Biochemist: The target is a bacterial cupin type-2 domain-containing protein: MQKQSANFSFGNETEVEDLGNGLKRQMLGYNEELMAVKIWFEKGAIGYNHAHRHSQVTYVVEGEFHFNIDGVTKILKPGDSCLIPPFADHGATCPTGGILIDTFSPAREDFLED

The starting antibody Fv, numbered sequentially along its heavy (H:) and light (L:) chains, is: VH: QVQLQESGPGLVKPSETLSLTCTVSGFSVGKFNWHWVRQAPGKGLEWLGVIKVGGATSYNTPFTSRLTISVDTSKNQFSLKLSSVTAADTAVYYCARSYRIAFDHWGQGTLVTVSS VL: EIVLTQSPDFQSVTPKEKVTITCRASQSVYEVLHWYQQKPDQSPKLLIKHASTLESGIPSRFSGSGSGTDFTLTINSLEAEDAATYYCQQADSEPPTFGQGTKLEIK

This is the structural model for those sequences.
């Protein structure tokens, strides 16, 4: 894992990565202990279920998200959040299009290019 | 309480399609990830593939051209089809659930023999 | 794919002894390593998940440790019913893979 991001990140100047399938990601900041990213969902885009060792908190900035965690689905709206424990199976659909902030601890090394 | 039970023919001819069904009770099949794992006689465990919540599938590389995993929510079942079988496909086939990425529930297994 | 190598392949053990089985991964799997017990003609049974977490209903004589590439399953006071084959399994990367197995027999 690279050491850390700069202390300040400005949204207009930070690269936005196209993940395909209607998803885009922007790095907000990280070190070894934590990471935050911003994720855009096109209308109807799907974040397919997966699991990882990292603890995650997701915050809804914009739009309506149908989150599945451990087989339980809830609707999250702007200002709502969820905790995804390590290894919990989770995914989301976004019928409206929208924006999430995902935070992880420890940092998602798989999101970092060498 | 959770139970998984494999069912299907115990004997399949070479070049035909092996077809198995796992019947799930105690959980909704639509809410979890379901796997197939096999074990050739006297050998270790080999992961075949998974069908995930939402219907996405992933298959172990040697099987990508021959394996189909599907789910039937109305019957609370998921299934395996393995085409073009040979004697090398003779094994005990297990269905399993993953929870927190560990295989915490397994069916009892069904032996499938590929023989003329 | 990640190769898991268990040691030993086979061990003949006496009841009440402490037994240690190791699993070495070809690359780091962090703590994403599970242990299963398989008795003859039975399906595998989850013992330890995430390197060290004991599965509900499993006797406390079983424990797991390790992270990264080196992992250990310990049976602190072996009982006759523990004669079985033990498998480690990683789920950090697809495909999930299993070790070749360690067979324990009672002397």
């Amino acid at each position: 894992m690279q050491k850390q991001s700069a202390n300040f990140s400005f949204g207009n100047e930070t690269e936005v990565e196209d993940l395909g399938n209607g998803l885009k990601r922007q790095m907000l900041g990280y070190n070894e202990e934590l990471m935050a990213v911003k994720i855009w969902f096109e209308k109807g885009a799907i974040g397919y279920n997966h699991a990882h060792r990292h603890s995650q908190v997701t915050y809804v900035v914009e739009g309506e998200f149908h989150f599945n965690i451990d087989g339980v689905t809830k609707i999250l709206k702007p200002g709502d959040s969820c905790l995804i424990p390590p290894f919990a199976d989770h995914g989301a659909t976004c019928p409206t299009g929208g924006i999430l902030i995902d935070t992880f601890s420890p940092a998602r090394e798989d999101f970092l290019e060498d | 309480q959770v139970q998984l039970q494999e069912s299907g023919p115990g004997l399949v001819k070479p070049s035909e399609t092996l077809s198995l069904t796992c019947t799930v009770s105690g959980f909704s099949v639509g809410k979890f990830n379901w796997h197939w794992v096999r074990q050739a006689p006297g050998k270790g465990l080999e992961w075949l593939g998974v069908i995930k919540v939402g219907g996405a599938t992933s298959y172990n590389t040697p099987f990508t051209s021959r394996l189909t995993i599907s789910v039937d929510t109305s019957k609370n079942q998921f299934s395996l089809k393995l085409s073009s079988v040979t004697a090398a496909d003779t094994a005990v086939y297990y269905c399993a659930r993953s929870y927190r990425i560990a295989f915490d529930h397994w069916g009892q297994g069904t032996l499938v023999t590929v023989s003329s | 794919e990640i190769v898991l190598t268990q040691s030993p392949d086979f061990q003949s053990v006496t009841p009440k002894e402490k037994v240690t089985i190791t699993c070495r991964a070809s690359q780091s799997v962090y703590e994403v390593l599970h242990w299963y017990q398989q008795k003859p003609d039975q399906s595998p049974k989850l013992l330890i998940k995430h390197a060290s977490t004991l599965e509900s209903g499993i006797p406390s004589r079983f424990s797991g440790s390790g992270s990264g590439t080196d992992f250990t399953l310990t049976i602190n006071s072996l009982e006759a019913e523990d004669a079985a084959t033990y498998y480690c399994q990683q789920a950090d990367s697809e495909p999930p893979t299993f070790g070749q197995g360690t067979k324990l027999e009672i002397k």

Structural biologist: All the structures and binding effects we discuss are predicted by computation rather than measured at the bench.

Biochemist: What happens with H:F32V and L:H50L?

Structural biologist: Computed binding goes down. In the parent sequence, H:Phe32 grazes target Asp70 and L:His50 rests against target Phe87. Both mutations replace a ring with a branched aliphatic group, but the variant has no reliable binding geometry, so its new contacts are unknown.

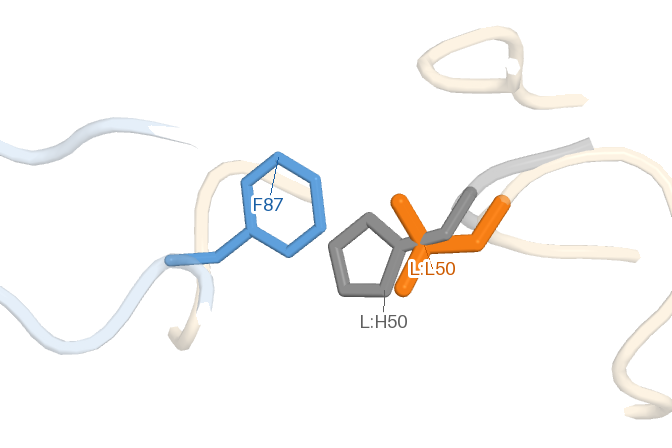
L:H50L beside target Phe87, with the old side chain gray, the new one orange and the target blue. Throughout, dashed lines are the polar contacts of just the one model drawn; the discussion ignores those that don't recur across predictions.

Biochemist: What about H:Y99M with H:R100I?

Structural biologist: That pair is predicted to be damaging. Both original CDR-H3 residues meet target Asp70, H:Tyr99 through packing and H:Arg100 through a salt bridge. The arginine also lies against target Phe87 and Ala88. The variant's placement is uncertain, but isoleucine cannot offer the carboxylate a polar partner, which may contribute.

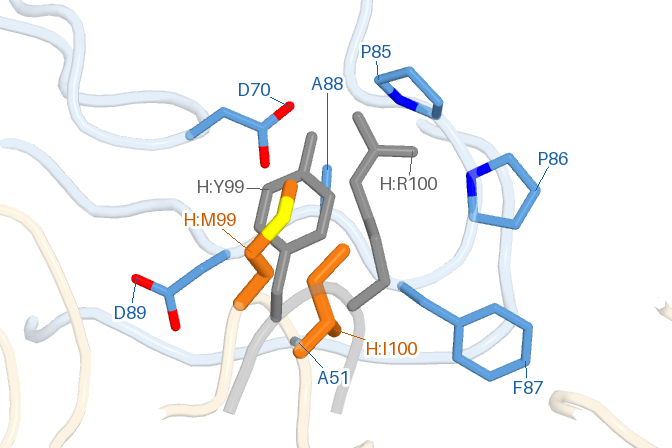
H:R100I and H:Y99M overlaid on the parent pose, near target Asp70, Phe87 and Ala88.

Biochemist: And H:F32W with L:H50N?

Structural biologist: It ranks lower. Tryptophan adds bulk where H:Phe32 just reaches target Asp70, while asparagine removes the ring that L:His50 sets against target Phe87. Without a dependable model of this complex, I cannot say which matters.

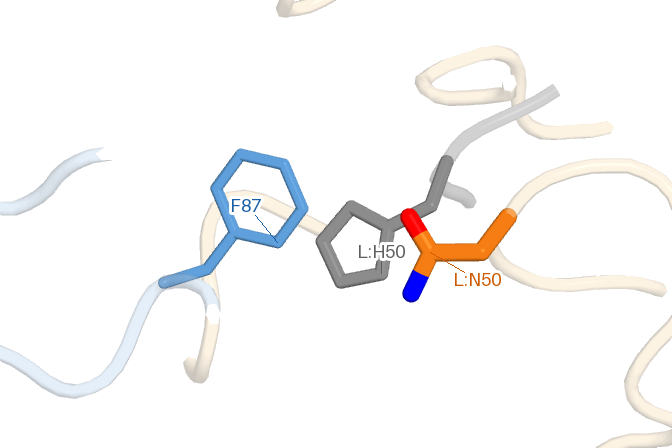
L:H50N beside target Phe87.

Biochemist: How do H:Y99R and L:Y30K fare?

Structural biologist: The variant is predicted to bind worse. H:Tyr99 normally contacts target Asp70, and L:Tyr30 lies against target Arg53 while hydrogen bonding to target Glu109. Positive charges might seem suited to those acids, but the lysine could also end up near Arg53. No new salt bridge can be established, because the pose is unresolved.

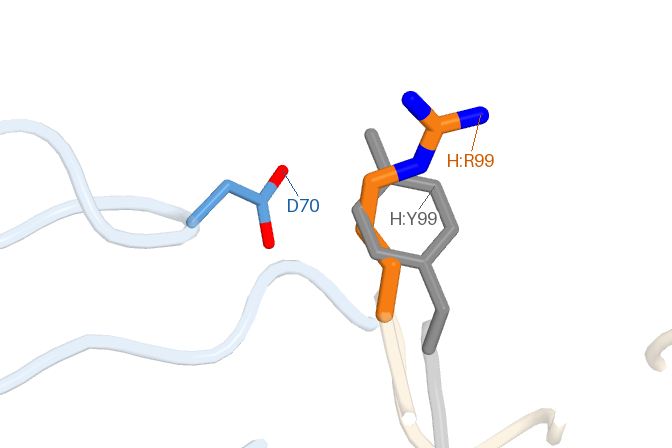
H:Y99R beside target Asp70.

Biochemist: What do H:I101V and L:H50W do?

Structural biologist: The calculation disfavors them. H:Ile101 and L:His50 both touch target Phe87. Shrinking one and enlarging the other may spoil the fit around that ring, though there is no trustworthy structure to confirm it.

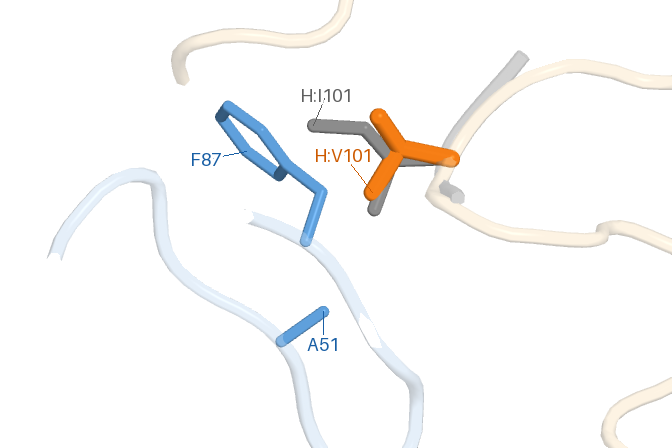
H:I101V with target Ala51 and Phe87.

Biochemist: Suppose the mutations are H:R100H and L:Y30K?

Structural biologist: Computed binding falls. The variant gives up the arginine that pairs with target Asp70 and the tyrosine that meets target Arg53 and Glu109. Neither replacement can be placed with confidence, so this result alone cannot assign the blame.

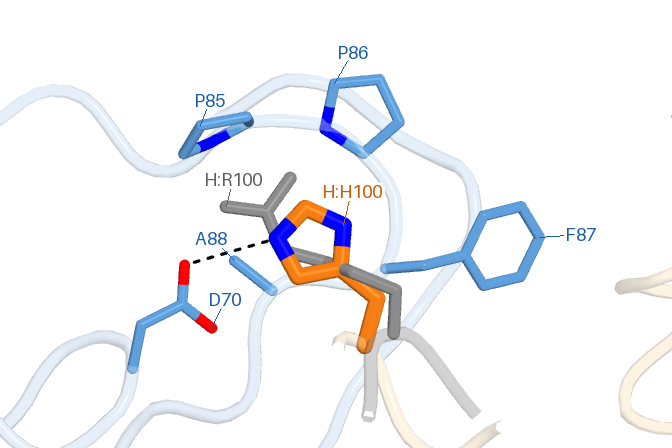
H:R100H with target Asp70, Phe87 and Ala88.

Biochemist: What about H:R100V with L:V32I?

Structural biologist: This variant ranks below the parent sequence. Valine cannot reproduce the salt bridge from H:Arg100 to target Asp70, and isoleucine adds a carbon where L:Val32 already touches target Phe87. Lost polarity and crowding are both plausible, but the new arrangement is unclear.

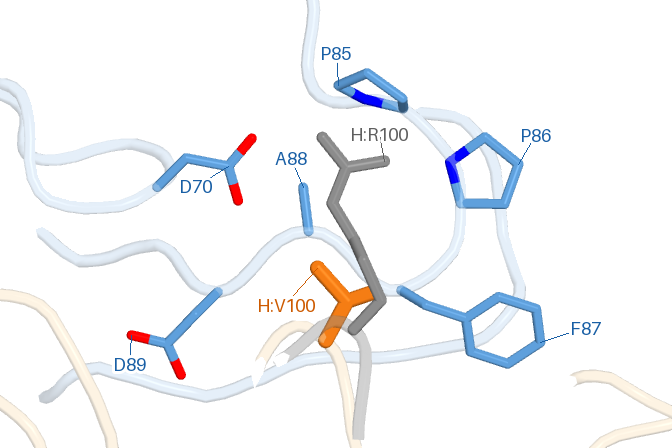
H:R100V overlaid on the parent pose, near target Asp70, Phe87 and Asp89.

Biochemist: And H:I101E together with L:Y30T?

Structural biologist: They are predicted to be damaging. Glutamate brings a charge to where H:Ile101 makes a nonpolar contact with target Phe87. Threonine is probably too short to span target Arg53 and Glu109 as L:Tyr30 does. Both are inferences from the old contacts, since the variant has no convincing pose.

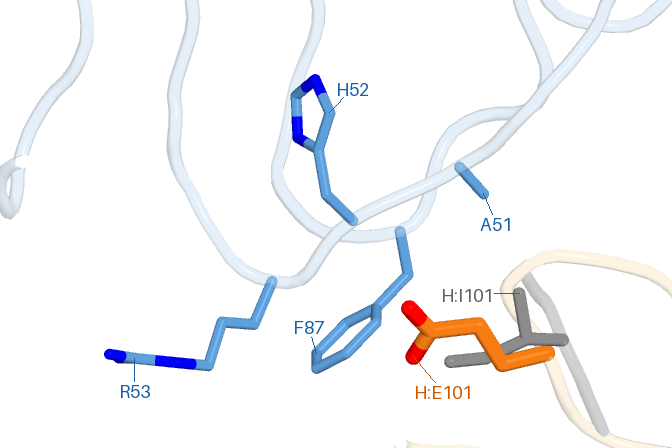
H:I101E overlaid on the parent pose, near target Ala51, His52, Arg53 and Phe87.

Biochemist: How does H:Y99E with L:Y30F compare?

Structural biologist: It is predicted to bind worse, so the starting design remains the parent sequence. The geometry is uncertain, but glutamate in place of H:Tyr99 could repel target Asp70. Phenylalanine keeps the ring of L:Tyr30 but lacks the hydroxyl for a hydrogen bond to target Glu109.

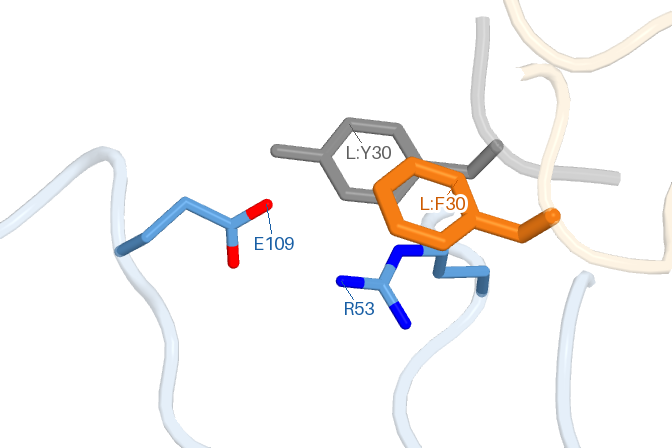
L:Y30F with target Arg53 and Glu109.

Biochemist: What happens with H:V53T and H:R100H?

Structural biologist: Computed binding goes up, and both mutations enter the parent sequence. H:Thr53 sits against target Asn49 as valine did, now bringing a hydroxyl to a polar neighbor. H:His100 trades the salt bridge to target Asp70 for a hydrogen bond and still touches target Phe87. A compact polar ring may suit that mix of acid and aromatic, although either mutation could supply the gain. The earlier loss with H:R100H now points toward its partner, L:Y30K.

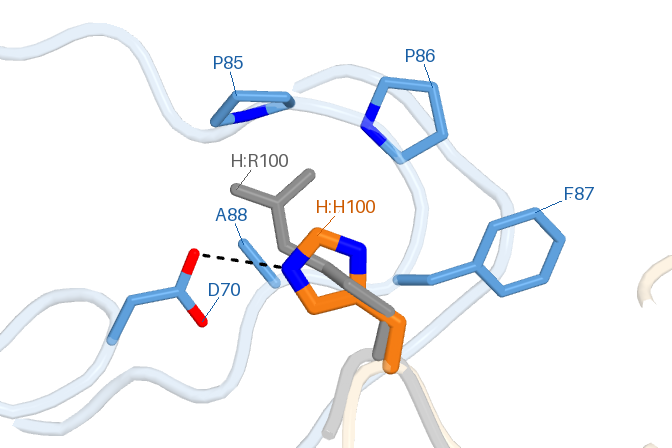
H:R100H among target Asp70, Pro86, Phe87 and Ala88.

Biochemist: From there, what about H:H100R with L:S52T?

Structural biologist: The pair is disfavored by the calculation. H:His100 engages target Asp70 and Phe87, whereas L:Ser52 has no consistent target contact. That makes the return to arginine the likelier cause, but the variant cannot be positioned reliably and an indirect light-chain effect remains possible.

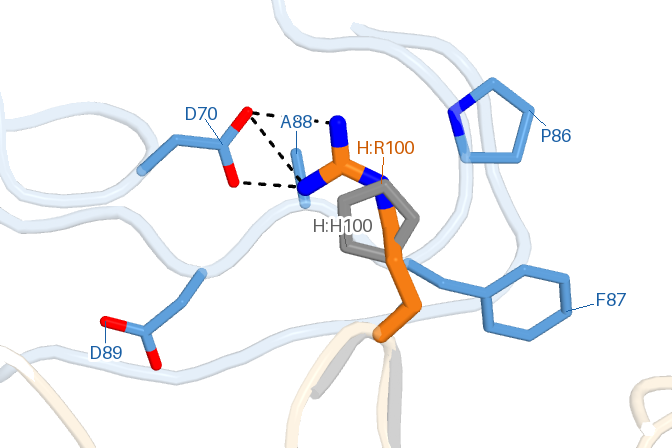
H:H100R with target Asp70, Phe87 and Asp89.

Biochemist: And H:K52G with H:A56T?

Structural biologist: They are predicted to be tolerated, ranking about level, and the parent sequence stays. Glycine loses the faint contact of H:Lys52 with target Asn49, while H:Thr56 meets target Tyr48 as alanine did. Hydrogen bonds appear from H:Thr53 to the target Asn49 backbone and from the H:His100 backbone to target Asp89, while H:Asn33 loses its bond to Asp89. These changes may roughly cancel.

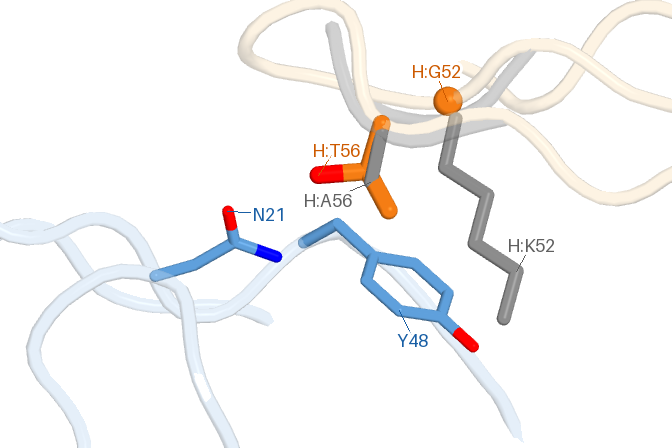
H:A56T and H:K52G near target Asn21 and Tyr48, with the old binder overlaid on the new pose.

Biochemist: What is the effect of H:H100L and L:D92W?

Structural biologist: Computed binding drops sharply. Leucine cannot make the hydrogen bond from H:His100 to target Asp70, and tryptophan adds a large ring where L:Asp92 has no lasting target contact. The new contacts are unknown, but the loss fits the earlier variants with aliphatic residues at heavy position 100.

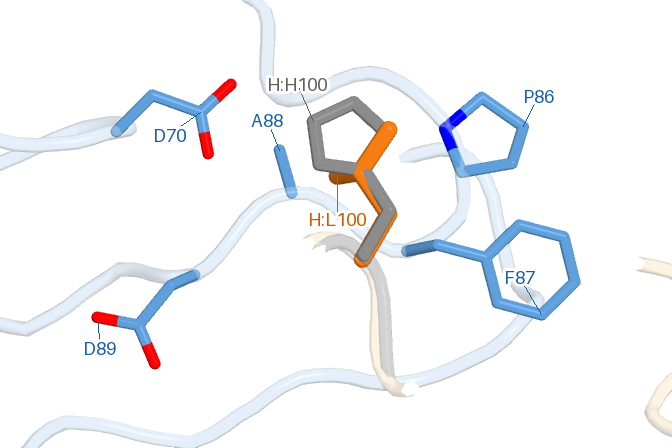
H:H100L overlaid on the parent pose, near target Asp70, Phe87 and Asp89.

Biochemist: How about H:K31N with H:I101L?

Structural biologist: This variant is predicted to bind far better and becomes the parent sequence. H:Lys31 only skims target Gly71, and asparagine skims both it and target Asn68. H:Leu101 keeps isoleucine's contacts with target Ala51 and Phe87 and adds target His52, so its different branching may fit this patch better.

Nearby, H:Phe32 settles against target Asp70, and H:Asn33 exchanges its hydrogen bond to target Asp89 for bonds to the backbone and side chain of target Asn49. The gain may reflect this wider adjustment, and I cannot credit either mutation alone.

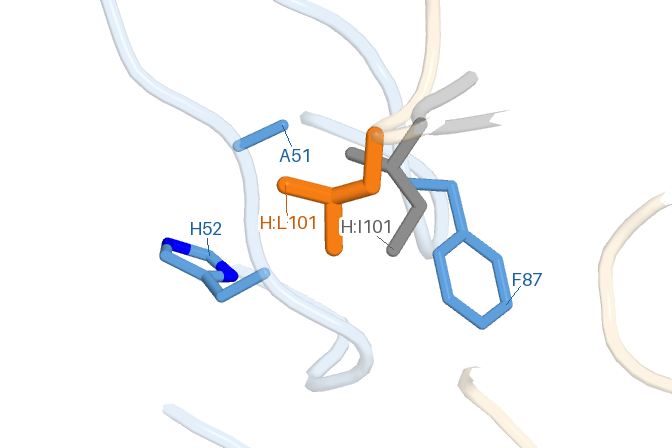
H:I101L with target Ala51, His52 and Phe87.

Biochemist: What do H:N31S and L:V32Q give?

Structural biologist: The variant ranks far lower. H:Asn31 has only glancing contacts with target Asn68 and Gly71, but L:Val32 nestles against target Arg53 and Phe87. A longer, polar glutamine may fit poorly there, though no credible pose emerges and the serine could contribute too.

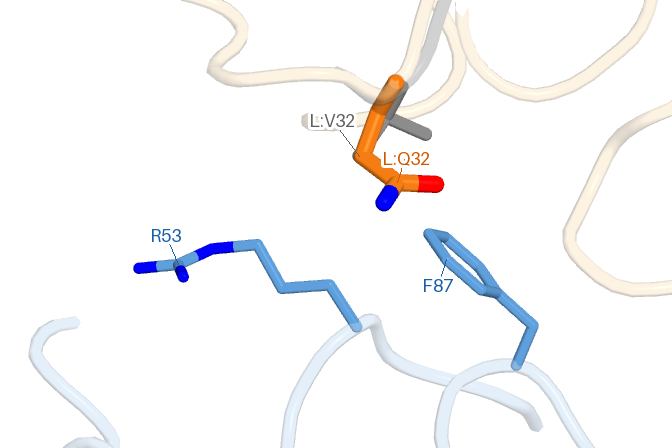
L:V32Q overlaid on the parent pose, near target Arg53 and Phe87.

Biochemist: And H:F32Y with H:H100R?

Structural biologist: Computed binding goes down. H:Arg100 forms a salt bridge to target Asp70 and, like histidine, contacts target Phe87 and Ala88 and bonds through its backbone to target Asp89. However, H:Tyr32 loses phenylalanine's packing against Asp70 and merely brushes target Asn49, and H:Tyr99 loses its Asp70 contact too. The salt bridge apparently does not make up for the lost aromatic packing.

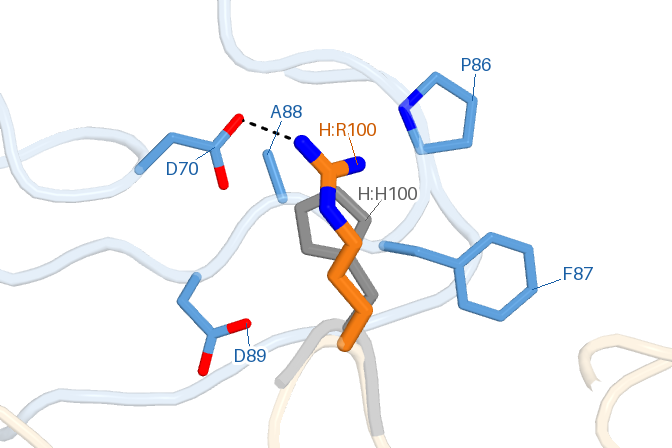
H:H100R among target Asp70, Phe87, Ala88 and Asp89.

Biochemist: What about H:A56G with H:Y99F?

Structural biologist: The pair is predicted to be advantageous, and both mutations are kept. Glycine retains only a trace of the contact between H:Ala56 and target Tyr48. H:Phe99 still lies against target Asp70, suggesting that the tyrosine hydroxyl is dispensable, and H:Phe32 gains a contact with target Gly71. The loops may seat better, but the contacts do not reveal which mutation helps.

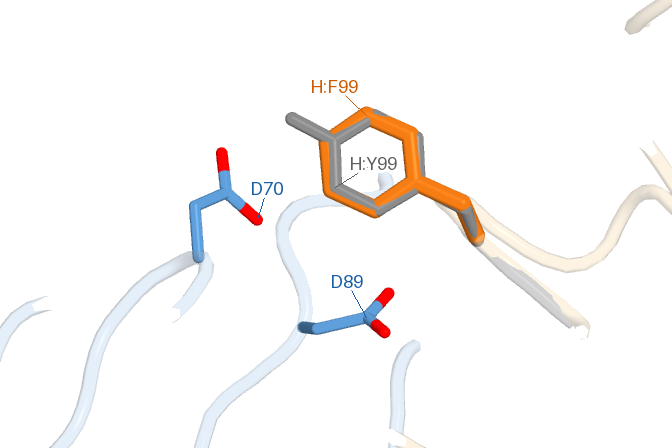
H:Y99F with target Asp70 and Asp89.

Biochemist: Which design ranks highest overall?

Structural biologist: The one carrying H:K31N, H:V53T, H:A56G, H:Y99F, H:R100H and H:I101L, with the light chain unchanged. It is predicted to bind far better than the start, and its interface is modelled with confidence. Its sequence is: VH: QVQLQESGPGLVKPSETLSLTCTVSGFSVGNFNWHWVRQAPGKGLEWLGVIKTGGGTSYNTPFTSRLTISVDTSKNQFSLKLSSVTAADTAVYYCARSFHLAFDHWGQGTLVTVSS VL: EIVLTQSPDFQSVTPKEKVTITCRASQSVYEVLHWYQQKPDQSPKLLIKHASTLESGIPSRFSGSGSGTDFTLTINSLEAEDAATYYCQQADSEPPTFGQGTKLEIK

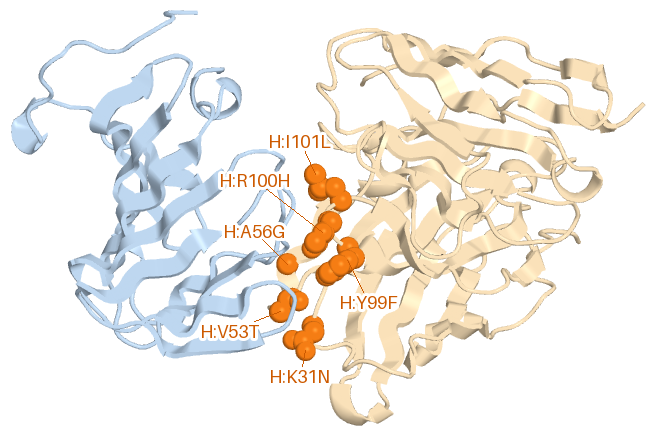
The whole final complex, with the target pale blue, the binder pale orange and side chains that differ from the start as orange spheres.

Biochemist: So what does this target want from a binder?

Structural biologist: The predictions favor close packing around target Phe87 and Asp70. H:His100 links the two, offering a hydrogen bond to Asp70 and a ring against Phe87, while its backbone bonds to target Asp89. The aromatic H:Phe32 and H:Phe99 also contact Asp70, and the hydrophobic H:Leu101 covers target Ala51, His52 and Phe87. Small polar residues, H:Asn33 and H:Thr53, meet target Asn49.

On the light chain, the predictions favor keeping L:Val32 and L:His50 against Phe87, alongside L:Glu31, and keeping L:Tyr30, with a ring for target Arg53 and a hydroxyl for target Glu109.

They disfavor variants with aliphatic residues at heavy position 100 or a return to arginine there, charges at heavy positions 99 or 101, or replacements for H:Phe32, L:Tyr30, L:Val32 or L:His50. Because the mutations come in pairs, each of these preferences is an inference, but together they suggest that fit and well-placed hydrogen bonds count for more here than added charge.